The target was Sm protein F.

Target sequence: MTTLQPVNPKPFLNGLTGKPVVCKLKWGMEYKGYLVSVDGYMNLQLANAEEYIDGRHTGDVGEVLIRCNNVLWVGGAEESSEMQH

Starting minibinder sequence: PLREIMLWFYDEDEFLNSPFIESIEPDPDDPNYWIIILEGRKYRVILIMEGGGVALFYAKEIPQ

All structures and changes in binding described here came from prediction, not measurement.

## Trial 1: L38F+M49L

In the starting binder, Leu38 grazed target Leu72 and Trp73, while Met49 lay against target Pro9 and Met42. Together, the swaps L38F+M49L were predicted to be damaging, so the starting design remained the running best. Phe38 made fuller contact with its neighbours, but Leu49 lost Met42. The shorter leucine may have lacked the reach, although neither swap was tested alone.

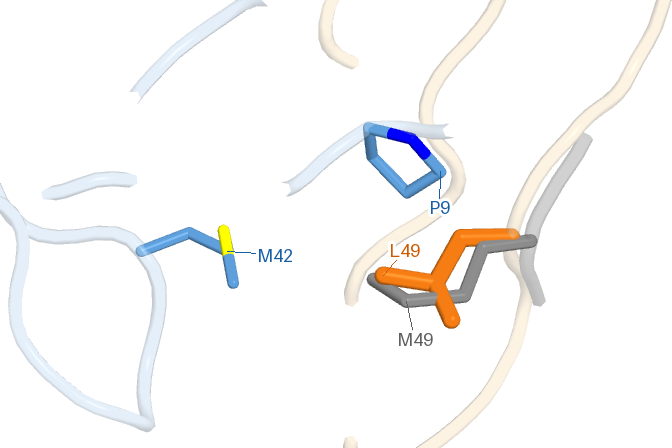
M49L is shown with the old side chain in gray, the new one in orange, and target Pro9 and Met42 in blue. The close-ups each come from a single predicted structure, whose polar contacts are dashed; the description keeps to bonds found in a majority of the models.

## Trial 2: F20H

F20H replaced a binder loop phenylalanine that touched target Lys26 and Leu72. The modelled interaction got stronger, and the swap was carried forward. His20 kept both contacts, and binder Trp8 gained a hydrogen bond to the backbone of target Met42. A smaller, more polar ring probably suited a site beside a charged lysine.

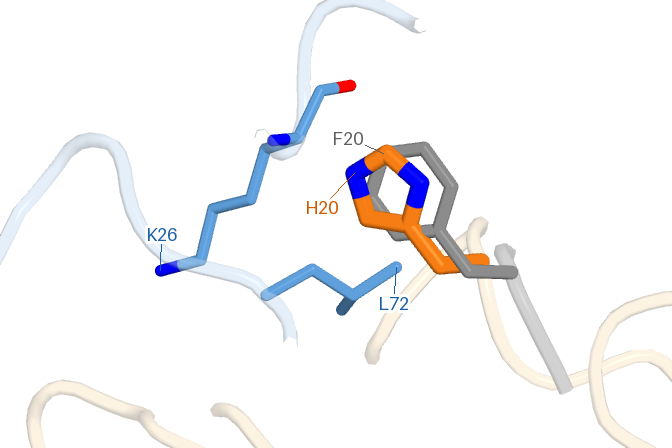
F20H is shown beside target Lys26 and Leu72.

## Trial 3: L56G

L56G removed a side chain that rested on target Met42 from the binder's fifth strand. This was predicted to be highly damaging. Gly56 made no lasting target contact, and binder Val54 also lost Met42. Glycine probably left a hydrophobic gap and loosened the strand.

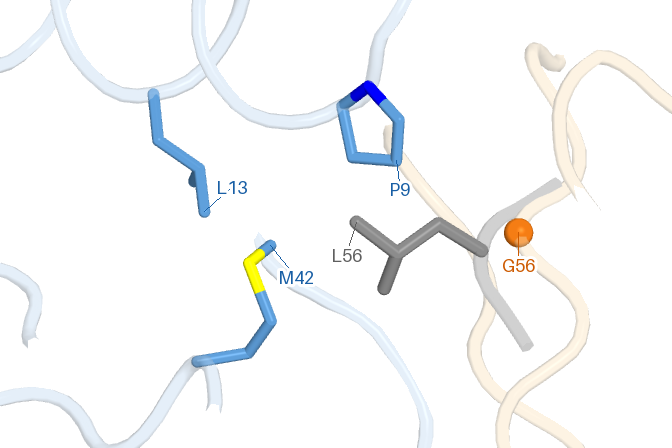
L56G appears with target Pro9, Leu13 and Met42.

## Trial 4: I5Y

Ile5, in the binder's first strand, sat against target Trp73 and Val74. With I5Y, the modelled interaction became far weaker. The binder could not be placed reliably, so its new contacts were unknown. The long tyrosine may not have fitted a space that suited compact, branched isoleucine.

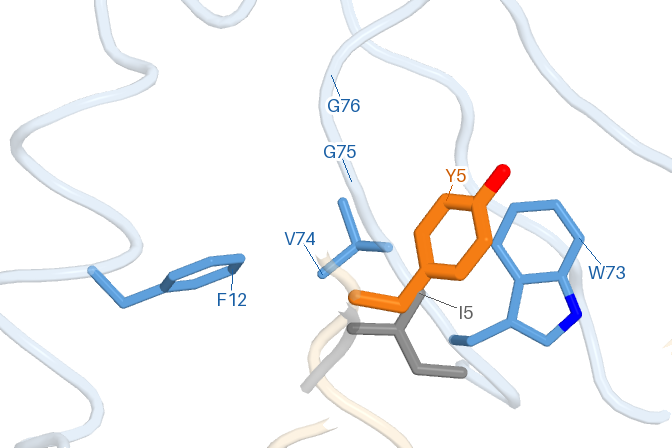
I5Y is drawn among target Phe12, Trp73, Val74, Gly75 and Gly76.

## Trial 5: L56K

L56K put a positive charge where binder Leu56 met target Met42. The prediction was a much weaker interaction. Lys56 reached target Pro9 and Met42, but binder Met49 and Val54 both lost Met42. Taken with the glycine result, this suggested that the position needed hydrophobic bulk.

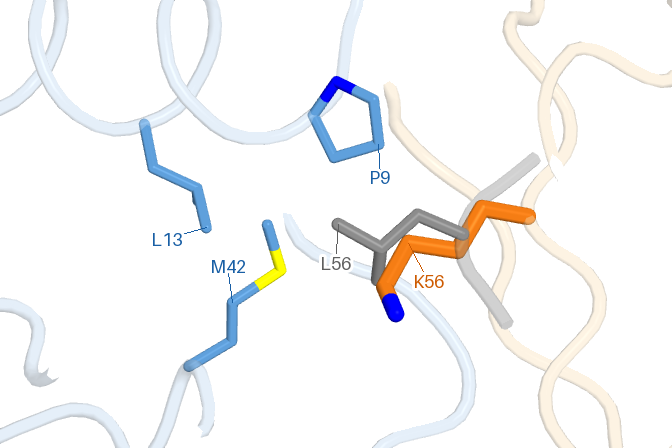
L56K is shown near target Pro9, Leu13 and Met42.

## Trial 6: E4M+H20N

Binder Glu4 brushed target Gly75, and His20 leaned on target Lys26 and Leu72. E4M+H20N weakened the modelled interaction. Met4 lightly touched target Phe12 and Gly75, while Asn20 kept Leu72 but traded packing against Lys26 for a hydrogen bond to its backbone. Losing either the ring or the negative charge could have been responsible.

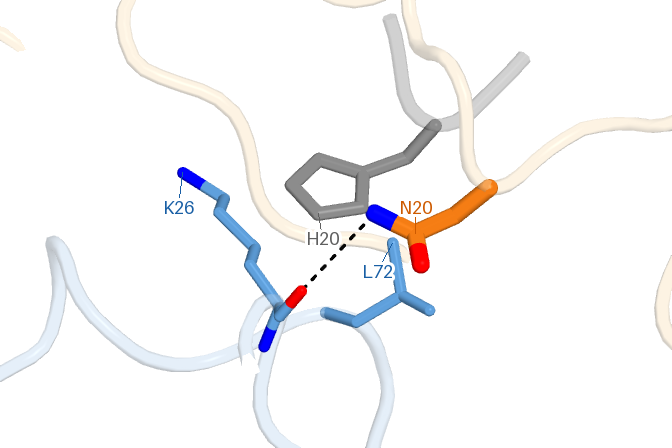
H20N appears beside target Lys26 and Leu72.

## Trial 7: L7Y+Y58T

L7Y+Y58T altered binder Leu7, which contacted target Trp73, and Tyr58, which contacted target Val7. The pair was predicted to be severely damaging. No dependable model of the complex emerged. Crowding at position 7 and lost packing at position 58 were both plausible causes.

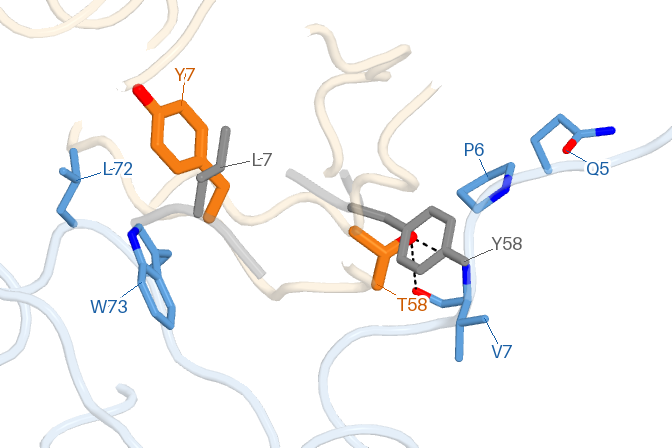
L7Y and Y58T are drawn with target Gln5, Pro6, Val7, Leu72 and Trp73.

## Trial 8: Y58I

Y58I exchanged the binder ring lying against target Val7 for a branched aliphatic group. The modelled interaction was weaker than that of the running best. Ile58 touched target Phe12 instead, and binder Met49 and Val54 came away from target Met42. The smaller residue may have shifted how the sheet sat on the target.

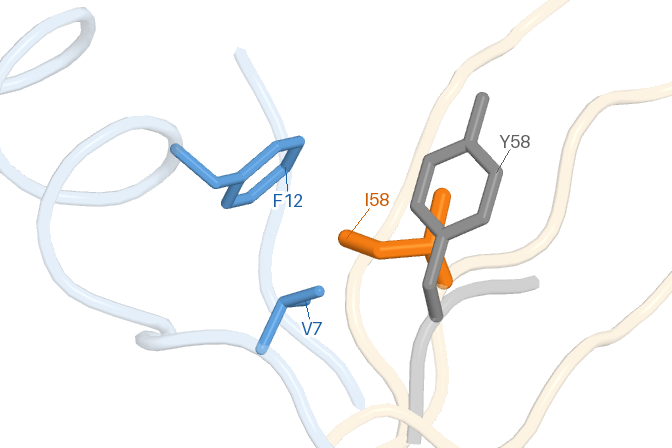
Y58I is shown with target Val7 and Phe12.

## Trial 9: E14F

Glu14, in the binder's helix, formed a salt bridge with target Lys26. E14F was predicted to be very damaging. Phe14 found no stable partner on the target, and binder Trp8 lost contact with target Leu44. The likely cause was removal of a charge pair that a neutral ring could not replace.

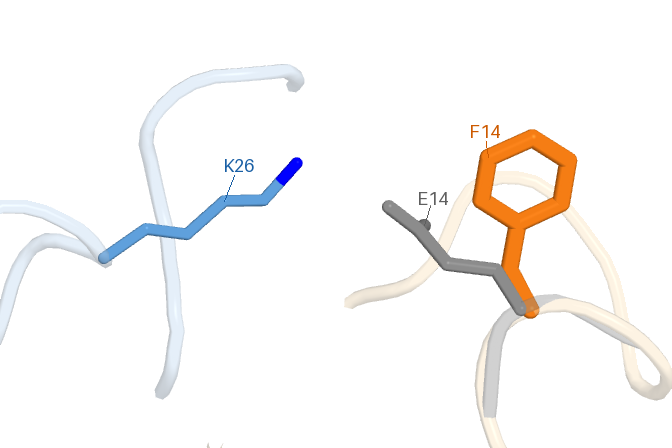
E14F appears next to target Lys26.

## Trial 10: E4Q

E4Q neutralised binder Glu4, which only skimmed target Gly75. The modelled interaction got much weaker. Gln4 made glancing contact with target Phe12 and Gly75, while binder Arg3 lost target Trp73. The charge may have mattered, since methionine had also removed it, but the local contacts did not explain so large an effect.

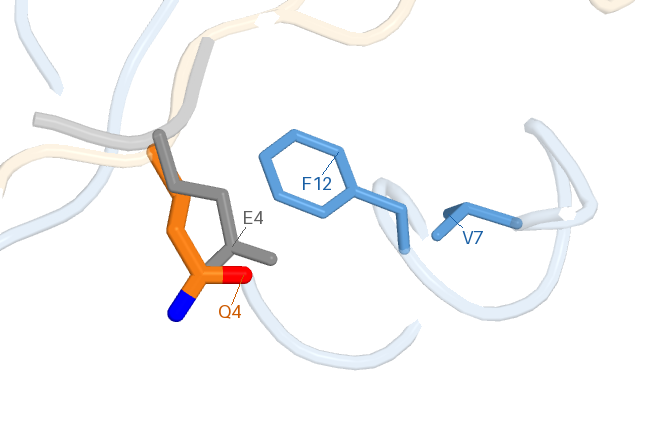
E4Q is drawn near target Val7 and Phe12.

## Trial 11: L7F

Binder Leu7 nestled against target Trp73, and L7F made it aromatic. This was predicted to be highly damaging. Phe7 still touched Trp73, so the contacts offered no clear explanation. Along with the earlier pair containing tyrosine here, the result hinted that a rigid ring fitted poorly.

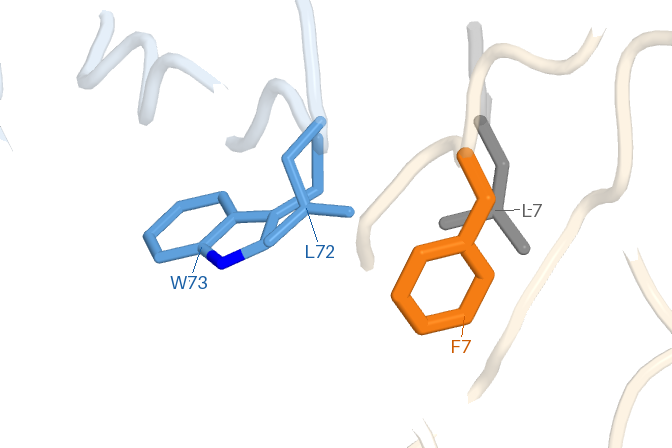
L7F is shown beside target Leu72 and Trp73.

## Trial 12: R3L+H20I

R3L+H20I made two binder loop residues hydrophobic: Arg3, which lay on target Trp73, and His20, which met target Lys26 and Leu72. A far weaker modelled interaction followed. The binder's placement was too uncertain to assign contacts. Polarity may have been useful at either site, but the effects could not be separated.

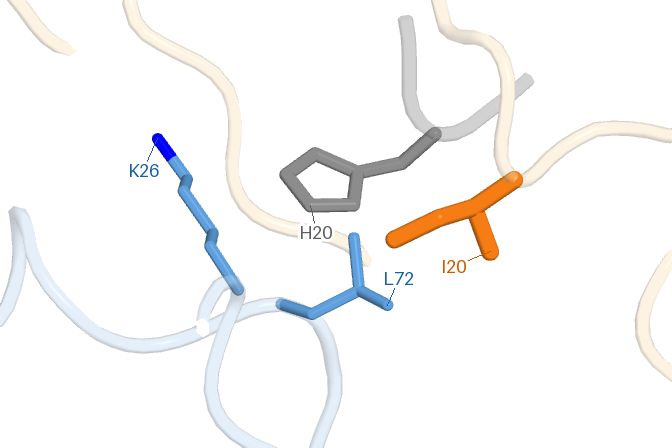
H20I appears with target Lys26 and Leu72.

## Trial 13: Y33T

Y33T shortened a binder loop residue that just reached target Pro6. It was predicted to be damaging. Thr33 had no persistent contact with the target. The tyrosine may have contributed a little peripheral packing or supported its own loop.

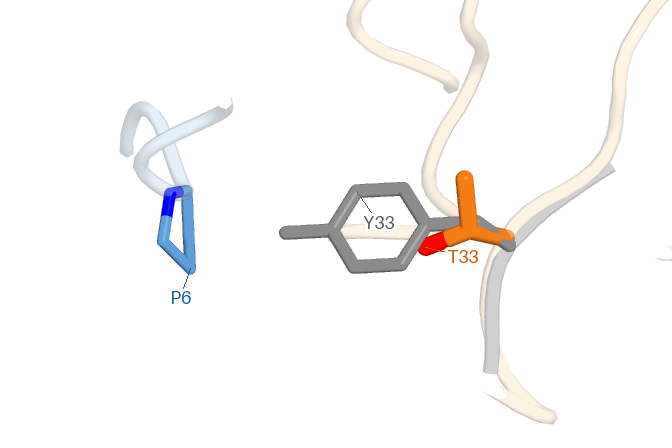
Y33T is drawn near target Pro6.

## Trial 14: E39W

Binder Glu39 made a salt bridge with target Lys24 and a hydrogen bond to target Trp73. E39W left the modelled interaction far weaker. No trustworthy bound arrangement was found. Tryptophan could replace neither role of the carboxylate, and its bulk probably added to the problem.

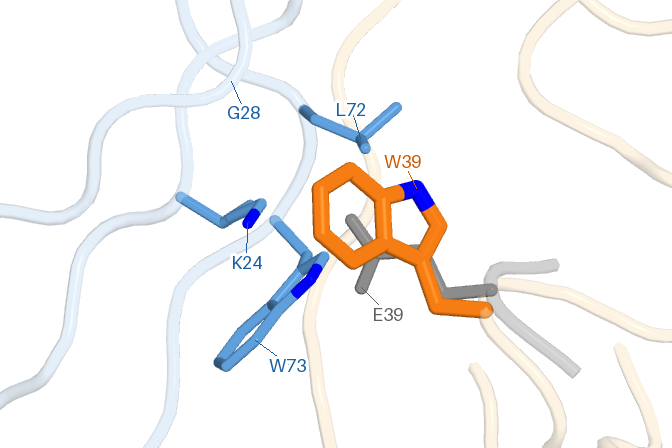
E39W is shown among target Lys24, Gly28, Leu72 and Trp73.

## Trial 15: P1S+M6V

Binder Pro1 had no regular target contact, whereas Met6 touched target Phe12 and shared a backbone hydrogen bond with target Val74. P1S+M6V was predicted to be advantageous, and both swaps joined F20H in the running best. Ser1 formed a backbone hydrogen bond with target Gly76, Val6 preserved methionine's contacts, and binder Leu2 replaced Arg3 against target Trp73. Serine may have extended the strand pairing by supplying a backbone donor, and valine favours strands, but neither could be credited alone.

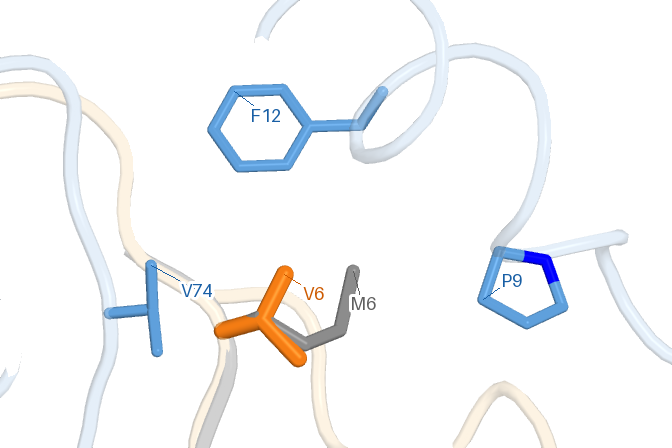
M6V appears with target Pro9, Phe12 and Val74.

## Trial 16: M49E

M49E introduced an acid where binder Met49 covered target Pro9 and Met42. Against the new running best, the modelled interaction got weaker. Glu49 retained only Pro9, and binder Ser1 lost its bond to target Gly76. As with leucine earlier, the missing Met42 contact suggested a need for a long, flexible, nonpolar chain.

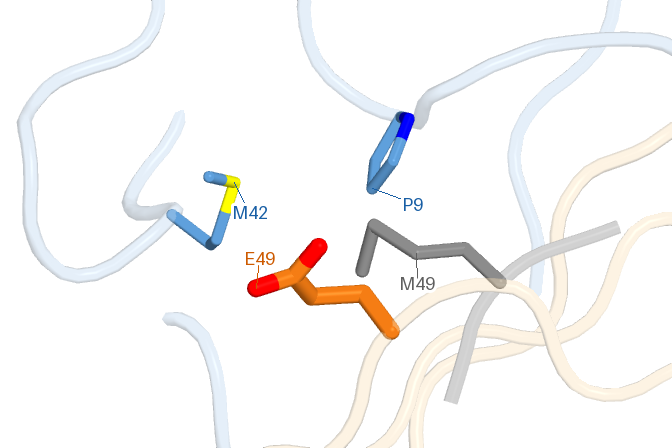
M49E is drawn beside target Pro9 and Met42.

## Trial 17: I48H

Ile48, in the binder's fourth strand, contacted target Val7 and Pro9. I48H was predicted to be damaging. His48 kept Pro9 and hydrogen-bonded to target Asn8, but binder Met49 and Val54 lost target Met42. The new polar bond apparently did not repay the lost hydrophobic packing.

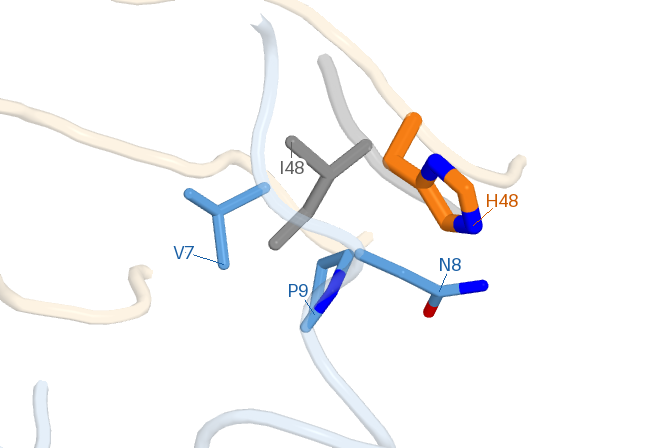
I48H is shown with target Val7, Asn8 and Pro9.

## Trial 18: W8F

Binder Trp8 sat among target Leu13, Met42, Leu44, Cys68, Val71 and Val74. It also hydrogen-bonded to the Met42 backbone and paired its own backbone with target Leu72. W8F made the modelled interaction stronger and was kept. Phe8 retained Leu44, Cys68, Val71, Val74 and the Leu72 pairing, while giving up Leu13 and Met42. These losses did not explain the gain, though the smaller ring may have fitted with less strain.

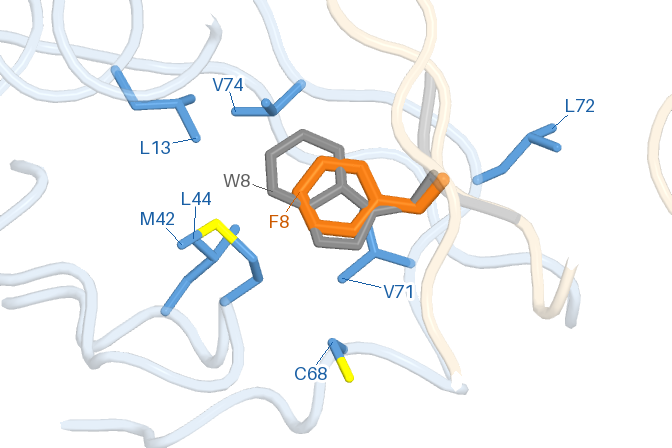
W8F is drawn among target Leu13, Met42, Leu44, Cys68, Val71, Leu72 and Val74.

## The resulting design

The best design overall carried P1S+M6V+W8F+F20H. Its modelled interaction was far stronger than that of the starting binder, and its interface was predicted with confidence.

Final sequence: SLREIVLFFYDEDEFLNSPHIESIEPDPDDPNYWIIILEGRKYRVILIMEGGGVALFYAKEIPQ

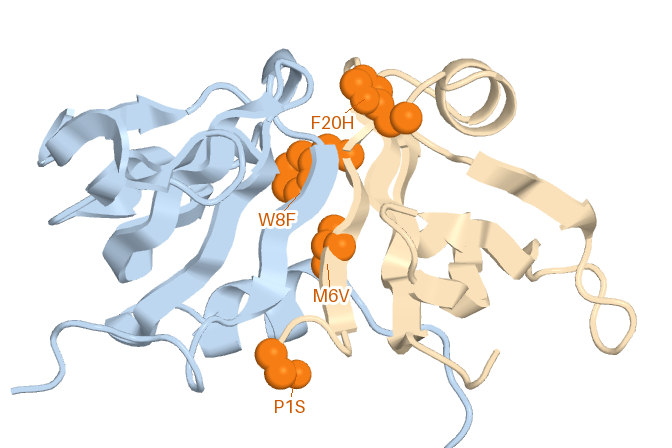
The final complex is shown with the target in pale blue, the binder in pale orange, and the changed side chains as orange spheres.

The predictions favoured a binder whose first strand and N-terminus paired with the backbone of target Leu72, Val74 and Gly76, through binder Phe8, Val6 and Ser1. Phenylalanine suited the hydrophobic pocket at position 8 better than tryptophan, while binder positions 5 and 7 did best with aliphatic side chains against target Trp73. Nonpolar binder Ile48, Met49, Val54 and Leu56 covered the patch formed by target Pro9 and Met42. Acids at binder positions 14 and 39 matched target Lys26 and Lys24, and histidine was favoured at position 20.

The predictions argued against aromatic rings at binder positions 5, 7, 14 and 39, polar or very small residues in the patch over target Met42, neutralising binder Glu4, and shrinking binder Tyr33 or Tyr58.